Reading an antibody interface on a winged helix-turn-helix regulator

The surface the binder covers is mostly loop. On one side lie Pro38, Met39 and Thr40 of the target, with Gln43 on a neighbouring helix. On the other runs a stretch from Ile71 and Asn72 through His74, Arg75, Lys76, Arg77 and Gly78 to Val80. So a strongly basic strip sits beside small greasy patches. The target is a winged helix-turn-helix transcriptional regulator from Halobacteria, possibly one domain of it, and proteins of this family typically bind DNA.

Target: MPGEAEDNGLSDEELDLYGYVSSSKRRVSVVTALKDNPMTPKQVAESADIRLNHVSNVLSELSDEALVTCINPHRKRGRVYRLTEVGDRVSKKVIQNE

The binder is an antibody Fv, with a heavy variable chain (VH) and a light variable chain (VL). VH approaches mainly with its third CDR loop, which is rich in Asp, and VL with its CDR loops and framework residue Tyr49. Residues are numbered sequentially along each chain.

Starting design, VH then VL: VH: EVKLVESGGGLVKLGGSLKLSCAASGFTMSDYGMSWVRQTPEKRLELVAAINADGSEAYYPDTVKGLFTISRDNAKNTLYLQMSRLKSEDTALYYCTRDLDGDDDLGDFAYWGQGTSVTVSS VL: DIVLTQSTSSLSASLGDRVTITCRASQDIFDNLSWYQQRPDGTVKLLIYYQAELVSGVPSRFSGSGSGTDYSLTITNLEQEDIATYFCQQTLQLHPDTFGGGTKLEIK

Predicted structure:
């Protein structure tokens, strides 16, 4: 166990978001794909083995909850997504409990 | 035909101000993002400001943030760059550019003017 | 900040040659890479965007390739009008937006 505070490191709001992500297999798969690296929707689809149109919907849902963000929102093509700080903490908890 | 004509360059002293203009024609200006890109005496290209089609968002590198202001008047088909507190590093040829796509897809500079020269001297 | 390196600053080739100009990014830019041609008279044209998408009207002898951090512009059947300086640009981030230092192509 690497010195990380493994107590209740998530706030109440973050625990609600943990429940939100955990309630959907697709949301779990997308945050798992993004855990190590930013990715395009195509890369997420390949990593998570989910159809591209479903990935786009899940990324939108996660963005609405400030769990992911687009690095290059000024572009319509070649958009790249990453976990926010909150998304990173929530996803680590999600992955730990899967 | 898309045409961009820059003006307003010249010789200016350290700490001075200058306003550049770009007259645009041959396209509906309100449909496109536009930018100012400069070429230094060392021939390096640098984005100095970008603005989306309706002018609601502008982007600047840290080197000019708070010093340069991009703006647009779509009714007059004109793009502007207000430059303040000019430094020797701001000496360059300043190009007006229009983006490739008409849907605010900023950063692919498809059309370039001839440039207007700015020289900052002590 | 994303740094783009064009390791070759000047390149000479013969008419009809195939030439490859390289651009290396300091981090993955996810194919957000464009190529520009600046002719000796100063005129600038966008050739390629999003790694390999050819701009309408650009001759098909120009092509882009690469991924991750390593990208290339290839010119086949080199012609006299291809004398120019070629710049790569990363389009992942506008702030700061970054260009490579350029590669000057001369015909011998």
């Amino acid at each position: 166990m690497p010195g990380e505070a493994e107590d209740n490191g998530l706030s109440d709001e973050e625990l609600d978001l943990y429940g939100y992500v955990s309630s959907s297999k697709r949301r779990v798969s997308v945050v798992t794909a993004l855990k190590d690296n930013p990715m395009t929707p195509k890369q997420v689809a390949e990593s998570a083995d989910i159809r591209l149109n479903h990935v786009s919907n899940v990324l939108s849902e996660l963005s609405d909850e400030a769990l992911v963000t687009c690095i290059n929102p000024h572009r319509k093509r070649g958009r790249v997504y990453r976990l926010t700080e909150v998304g990173d903490r929530v996803s680590k908890k999600v992955i730990q409990n899967e | 035909e898309v045409k961009l004509v820059e003006s307003g360059g010249g010789l200016v002293k350290l700490g001075g101000s200058l306003k550049l203009s770009c007259a645009a024609s041959g396209f509906t200006m309100s449909d496109y993002g536009m930018s100012w890109v400069r070429q230094t005496p060392e021939k390096r290209l640098e984005l100095v400001a970008a603005i989306n089609a309706d002018g609601s968002e502008a982007y600047y590198p840290d080197t000019v943030k708070g010093l340069f202001t991009i703006s647009r008047d779509n009714a007059k088909n004109t793009l502007y760059l207000q430059m303040s507190r000019l430094k020797s590093e701001d000496t360059a040829l300043y190009y007006c550019t229009r983006d490739l796509d008409g849907d605010d897809d900023l950063g692919d500079f498809a059309y370039w003017g001839q440039g207007t020269s700015v020289t900052v001297s002590s | 900040d994303i740094v783009l390196t064009q390791s070759t600053s000047s390149l000479s080739a013969s008419l009809g040659d195939r030439v490859t100009i390289t651009c290396r990014a300091s981090q993955d830019i996810f194919d957000n890479l464009s190529w520009y041609q600046q002719r000796p008279d100063g005129t600038v044209k966008l050739l390629i965007y999003y790694q390999a998408e050819l701009v309408s009207g650009v001759p098909s002898r120009f092509s882009g390739s690469g991924s991750g951090t390593d990208y290339s512009l290839t010119i086949t059947n080199l012609e006299q009008e291809d004398i120019a300086t070629y710049f790569c640009q990363q389009t992942l981030q506008l702030h700061p937006d970054t260009f490579g230092g350029g590669t000057k192509l001369e015909i011998k």

All structures and binding outcomes here are computed, not measured in a laboratory. Each variant is compared with the current lead, which at first is the starting design.

1. Leu92 sits in the third CDR loop of VL. What does a larger, aromatic side chain do there, in the change Leu92Phe? The variant ranks worse than the current lead in the prediction, so the lead stays as it is. In the lead, Leu92 rests against Ile71, Asn72 and Val80 of the target. With Phe92 the model settles on no reliable placement, so no new contacts can be read. Both side chains are greasy, so the extra size of Phe may be the problem.

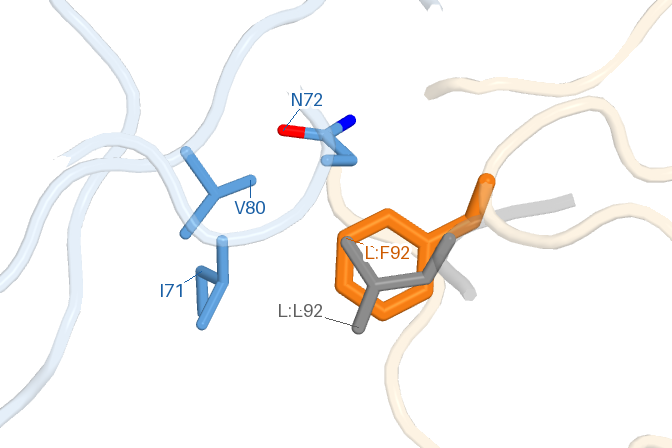
VL Leu92Phe near Ile71, Asn72 and Val80 of the target, with the old side chain in gray, the new one in orange and the target's residues in blue. The close-ups each come from a single predicted structure, whose polar contacts are dashed; the discussion ignores those that don't recur across predictions.

2. Tyr50 lies in the second CDR loop of VL. How does the design respond to a long, positively charged side chain, Tyr50Lys? Predicted affinity decreases sharply, and the change is not kept. Tyr50 lies against Arg77 and Gly78 of the target, whereas the Lys50 variant has no trustworthy modelled pose. A likely reason is charge: lysine brings a second positive group towards Arg77.

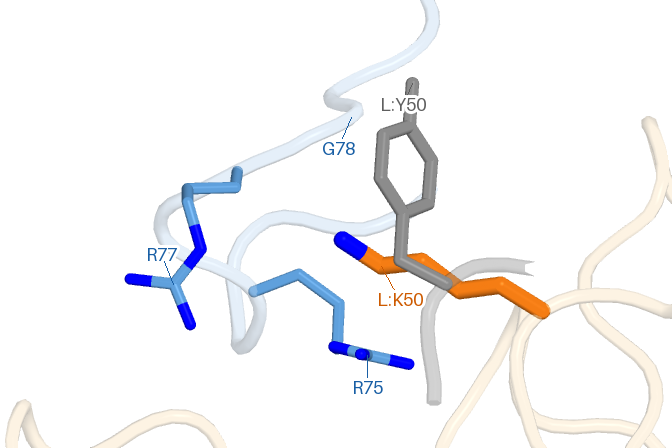
VL Tyr50Lys, shown with Arg75, Arg77 and Gly78 of the target.

3. In the third CDR loop of VH, what follows from replacing a greasy residue with a small polar one, Leu106Ser? The variant comes out behind the current lead in the prediction, and the lead is unchanged. Leu106 touches His74 of the target with its side chain, while its backbone hydrogen-bonds to His74 and Arg75. For Ser106 the model gives no dependable arrangement. Serine offers much less greasy surface to place against His74, which may explain the drop.

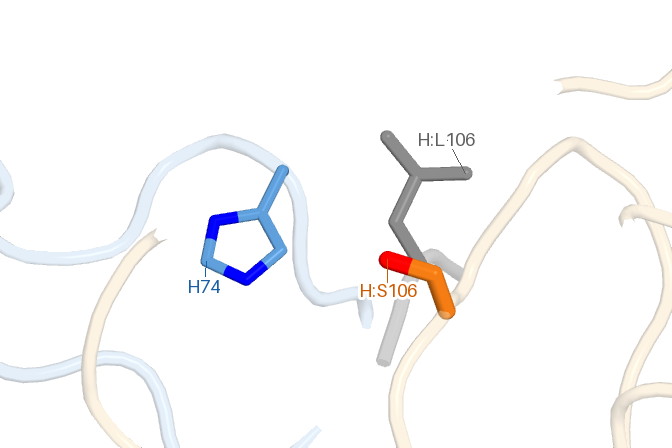
VH Leu106Ser beside His74 of the target.

4. Also in the third CDR loop of VH, what if an acidic side chain is removed altogether, Asp103Gly? Predicted affinity increases, and this variant becomes the current lead. Asp103 sits against Lys76 of the target, and Gly103 makes no lasting contact. Elsewhere, VL Thr91 gains a backbone hydrogen bond to His74 and a hydrogen bond to Arg75. Those gains may contribute, but the contacts do not fully explain why losing an acid near a lysine is favoured.

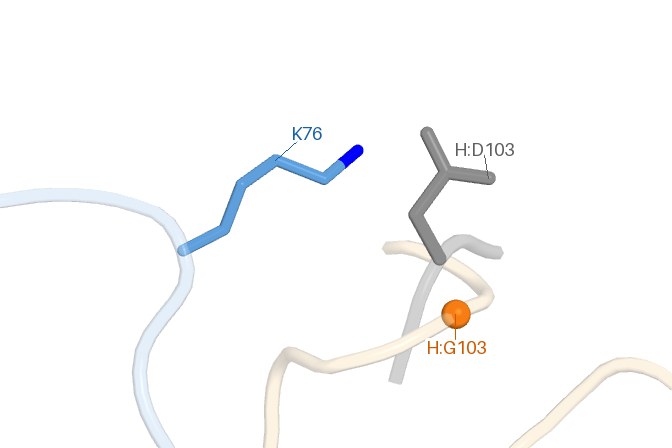
VH Asp103Gly near Lys76 of the target.

5. Next to Leu92 in the third CDR loop of VL is Gln93. What does trading its polar side chain for an aromatic one do, Gln93Phe? The modelled interaction gets stronger, and the variant takes over as the current lead. Gln93 only grazes His74 of the target, while Phe93 settles against Ile71. Thr91 of VL also shifts its backbone hydrogen bond from His74 to Arg75. The gain plausibly comes from putting a greasy ring beside a greasy isoleucine.

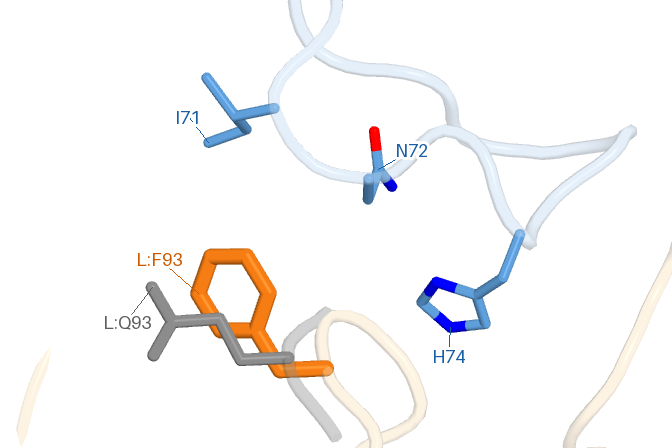
VL Gln93Phe with Ile71, Asn72 and His74 of the target.

6. Three changes in VH now come together, one in each CDR loop: Met29Phe in the first, Ala58Thr in the second and Asp99Glu in the third. What do they do as a set? The variant comes out ahead in the prediction and becomes the current lead. Yet none of the three positions holds a steady contact with the target, before or after. The differences lie elsewhere in VH. Asp105 gains a backbone hydrogen bond to Arg75 and a side-chain hydrogen bond to the backbone of Arg77, and Asp108 adds a salt bridge with Arg77. In exchange, Leu106 loses its backbone pairing with His74, and VL Thr91 loses a hydrogen bond to Arg75. Nothing shows which change matters, or how it would cause these shifts.

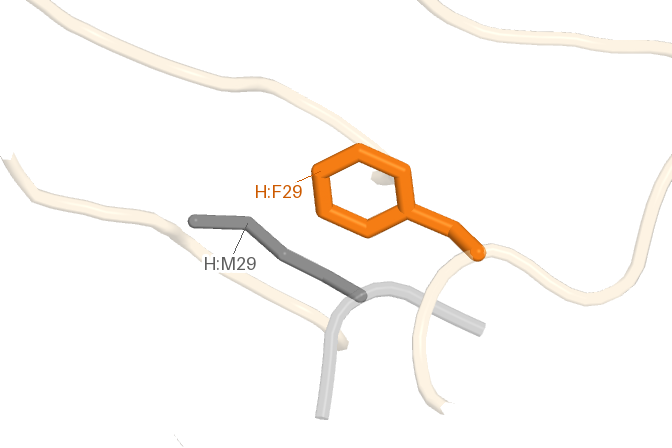
VH Met29Phe, with no target residue close enough to be drawn.

7. What happens when VH Asp104Phe is combined with two neighbouring VL changes, Leu92Asp and Phe93Leu? This variant ranks far worse, and the lead stands. In the lead, Asp104 has only a fleeting contact with His74 of the target. Leu92 lies against Asn72 and Val80, with a backbone hydrogen bond to Asn72, and Phe93 covers Ile71 and Asn72. The model finds no convincing pose for the variant. A charged Asp92 facing Val80 is one possible cause, but the three changes cannot be separated.

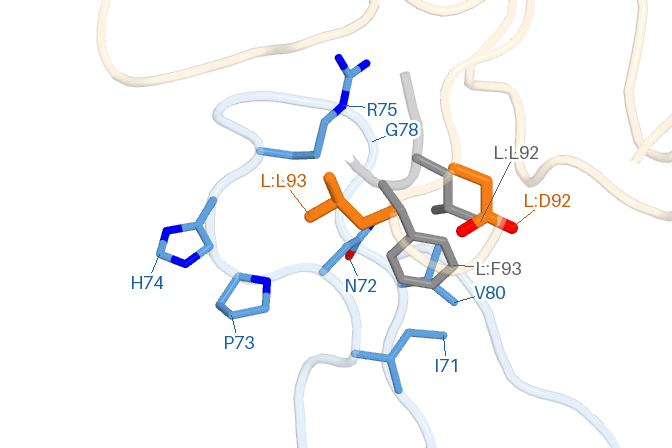
VL Leu92Asp and Phe93Leu, with Ile71, Asn72, Pro73, His74, Arg75, Gly78 and Val80 of the target.

8. Asn32 is in the first CDR loop of VL. Can a large aromatic ring take its place, Asn32Phe? The change is expected to hurt binding badly, and it is dropped. The side chain of Asn32 hydrogen-bonds to the backbone of Gly78 of the target and rests against that residue. Phe32 still touches Gly78 and reaches Arg75, but the hydrogen bond is gone. In VH, Asp105 and Leu106 also lose their backbone hydrogen bonds to Arg75, and Asp105 loses its bond to the backbone of Arg77. Phenylalanine has no polar side-chain group to replace the one lost, which probably accounts for part of the fall.

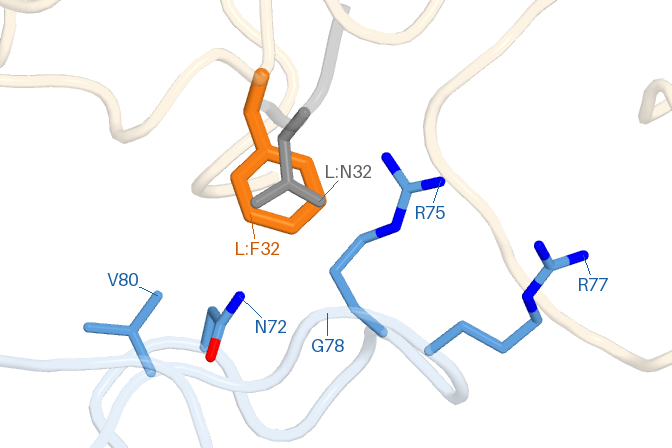
VL Asn32Phe near Asn72, Arg75, Arg77, Gly78 and Val80 of the target.

9. What if position 32 of VL becomes acidic, Asn32Asp, while VH takes on Asp101Glu and Gly107Trp? Predicted affinity falls a long way, and the current lead is kept. Some contacts do appear: Asp32 forms a salt bridge with Arg75 of the target, and Trp107 covers His74 and Arg75 and hydrogen-bonds to the backbone of His74. Against that, Glu101 has no steady contact where Asp101 held a salt bridge with Arg77. Asp32 loses the bond to Gly78, and VH Asp105 loses three hydrogen bonds to the basic strip. The new contacts evidently do not compensate in the model, though no single change can be blamed.

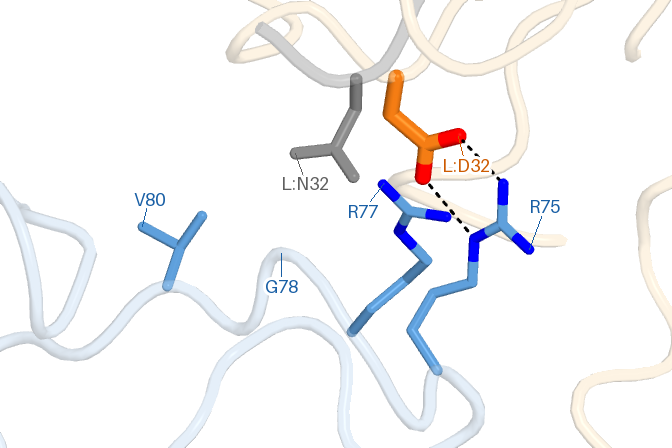
VL Asn32Asp with Arg75, Arg77, Gly78 and Val80 of the target.

10. Taken alone, how does VH Asp101 fare when it becomes a large, uncharged aromatic residue, Asp101Trp? The variant ranks worse, and the lead remains. Asp101 makes a salt bridge with Arg77 of the target. Trp101 still lies against Arg77, but without a charge to pair with it. VH Asp108 also loses its salt bridge with Arg77, and VL Tyr49 no longer rests there. Losing the negative charge is the likeliest reason.

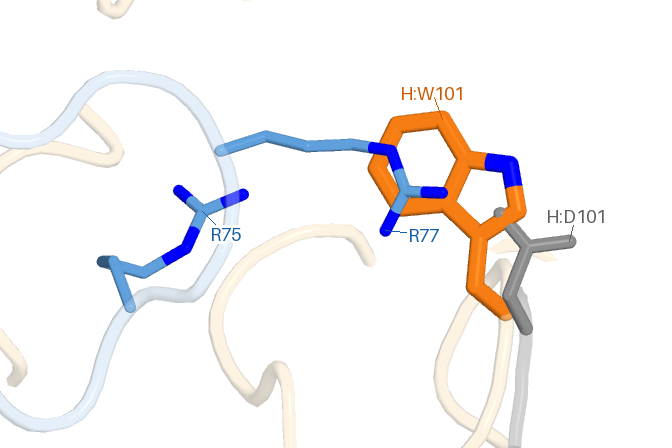
VH Asp101Trp beside Arg75 and Arg77 of the target.

11. Back in the third CDR loop of VL, what does a short acidic side chain do at position 93, Phe93Asp? The modelled interaction gets much weaker, and the change is not carried forward. Phe93 lies over Ile71 and Asn72 of the target, while Asp93 keeps no lasting contact. A small charged group is a poor match for greasy Ile71, which probably explains the loss.

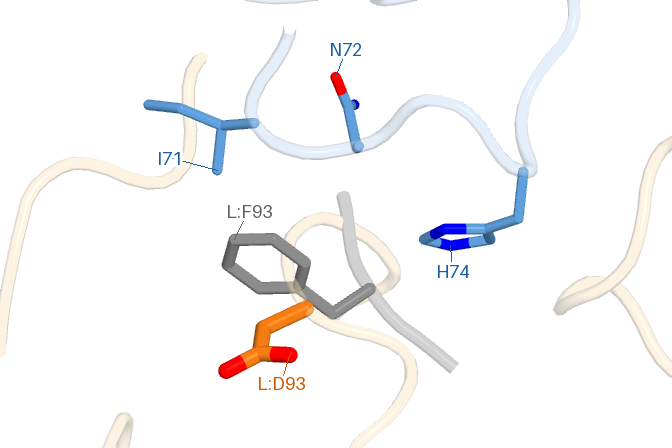
VL Phe93Asp near Ile71, Asn72 and His74 of the target.

12. What is the effect of VH Asp104Glu together with VL Asn32Tyr and Leu92Asp? The variant falls far behind in the prediction, leaving the lead in place. The lead's Asn32 bonds to the backbone of Gly78 of the target, Leu92 covers Asn72 and Val80, and Asp104 hardly meets His74. No credible pose emerges for the variant. Asp92 again puts a charge near Val80, which may contribute, but the shares of the three changes remain unknown.

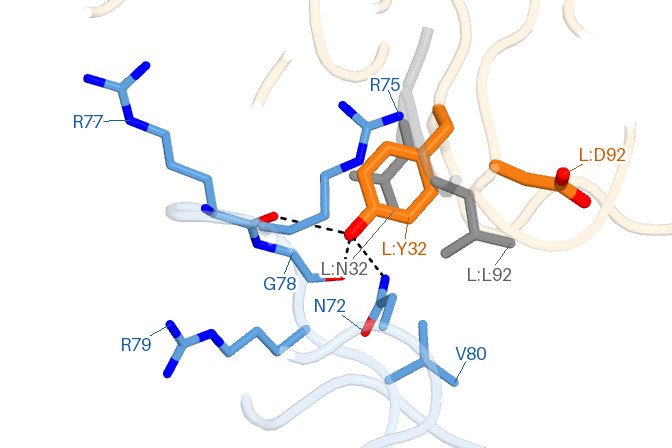
VL Asn32Tyr and Leu92Asp, with Asn72, Arg75, Arg77, Gly78, Arg79 and Val80 of the target.

13. Would a longer acid at position 93 of VL behave differently, Phe93Glu? It is expected to hurt binding severely, and the lead does not change. Glu93 only brushes Ile71 and His74 of the target, where Phe93 covers Ile71 and Asn72. VH Leu106 regains its contacts with His74, but Asp105 loses two hydrogen bonds, and Asp108 loses its salt bridge with Arg77. As with the shorter acid, a charge seems ill suited to the greasy spot at Ile71.

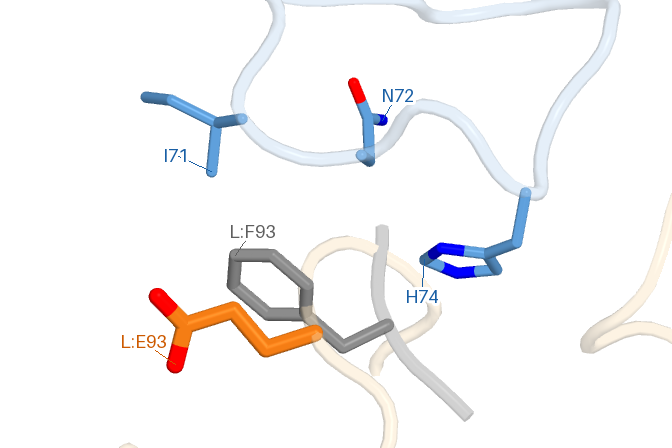
VL Phe93Glu with Ile71, Asn72 and His74 of the target.

14. What becomes of the design with VH Asp104Glu, VL Phe30Glu and VL Tyr50Phe? Predicted affinity decreases heavily, and the lead holds. Phe30, in the first CDR loop, rests on Pro38 and Val80 of the target, and Tyr50 on Arg77 and Gly78. The variant yields no pose firm enough to interpret. Placing a charge against Pro38 and Val80 is a plausible fault, but the changes were not tested apart.

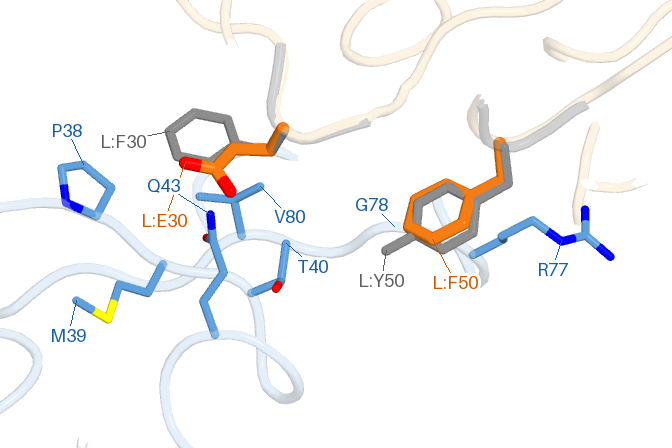
VL Phe30Glu and Tyr50Phe, laid onto the earlier design's pose, near Pro38, Met39, Thr40, Gln43, Arg77, Gly78 and Val80 of the target.

15. Finally for this loop of VH, what if two acids become their neutral relatives, Asp105Asn and Asp108Asn, alongside VL Leu94Met? The variant ranks far worse, and the lead is retained. Asp105 and Asp108 each form salt bridges with both Arg75 and Arg77 of the target. Asn105 keeps hydrogen bonds to Arg75 and to the backbone of Lys76, but Asn108 merely skims Arg75, and all four salt bridges vanish. VH Asp101 loses its own with Arg77 too. Met94 still sits against His74, as Leu94 does. The lost negative charge is the probable cause, though the three changes came as one.

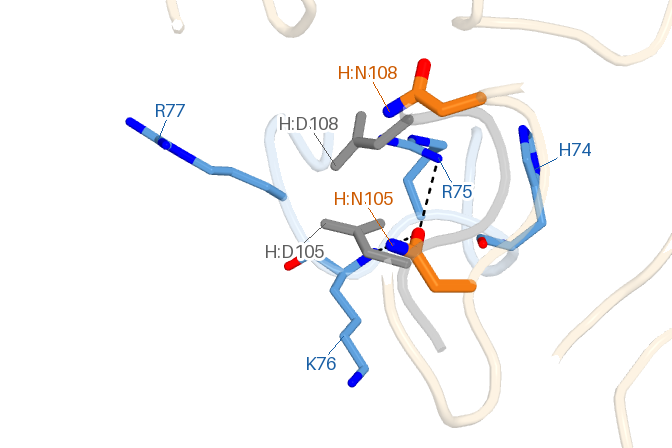
VH Asp105Asn and Asp108Asn, with His74, Arg75, Lys76 and Arg77 of the target.

The best design overall is therefore the variant from paragraph 6. It differs from the start by Met29Phe, Ala58Thr, Asp99Glu and Asp103Gly in VH and Gln93Phe in VL, and it is predicted to bind far better than the start.

Best design, VH then VL: VH: EVKLVESGGGLVKLGGSLKLSCAASGFTFSDYGMSWVRQTPEKRLELVAAINADGSETYYPDTVKGLFTISRDNAKNTLYLQMSRLKSEDTALYYCTRELDGGDDLGDFAYWGQGTSVTVSS VL: DIVLTQSTSSLSASLGDRVTITCRASQDIFDNLSWYQQRPDGTVKLLIYYQAELVSGVPSRFSGSGSGTDYSLTITNLEQEDIATYFCQQTLFLHPDTFGGGTKLEIK

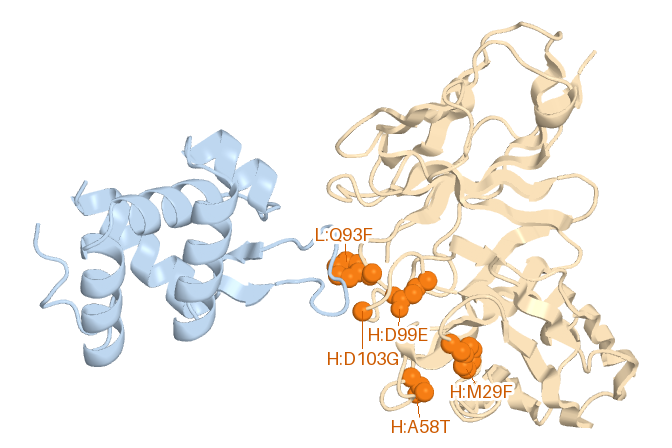
The whole final complex, with the target in pale blue, the binder in pale orange and the side chains that differ from the start as orange spheres.

What does this target want from a binder? The predictions favor negative charge facing Arg75 and Arg77, supplied by VH Asp101, Asp105 and Asp108. The case for Asp101 rests on a single change, to Trp; that for Asp105 and Asp108 rests on a combined variant. Acid is not welcome everywhere, since Gly103 is preferred to Asp near Lys76.

Beside Ile71 and Asn72, the predictions favor an aromatic ring at VL position 93, and either acid there is strongly disfavored. At position 92, Leu is preferred to the larger Phe, and Asp appears only in combined variants that do badly. VL Phe30 seems to suit Pro38 and Val80, again on combined evidence only. VH Leu106 is preferred to Ser beside His74.

At VL position 32, the predictions favor Asn, whose side chain bonds to the backbone of Gly78. Phe alone does far worse, while Asp and Tyr fail only in company. Tyr50 suits Arg77, where a positive Lys is best avoided. The gain from VH positions 29, 58 and 99 belongs to the set, and its cause remains open.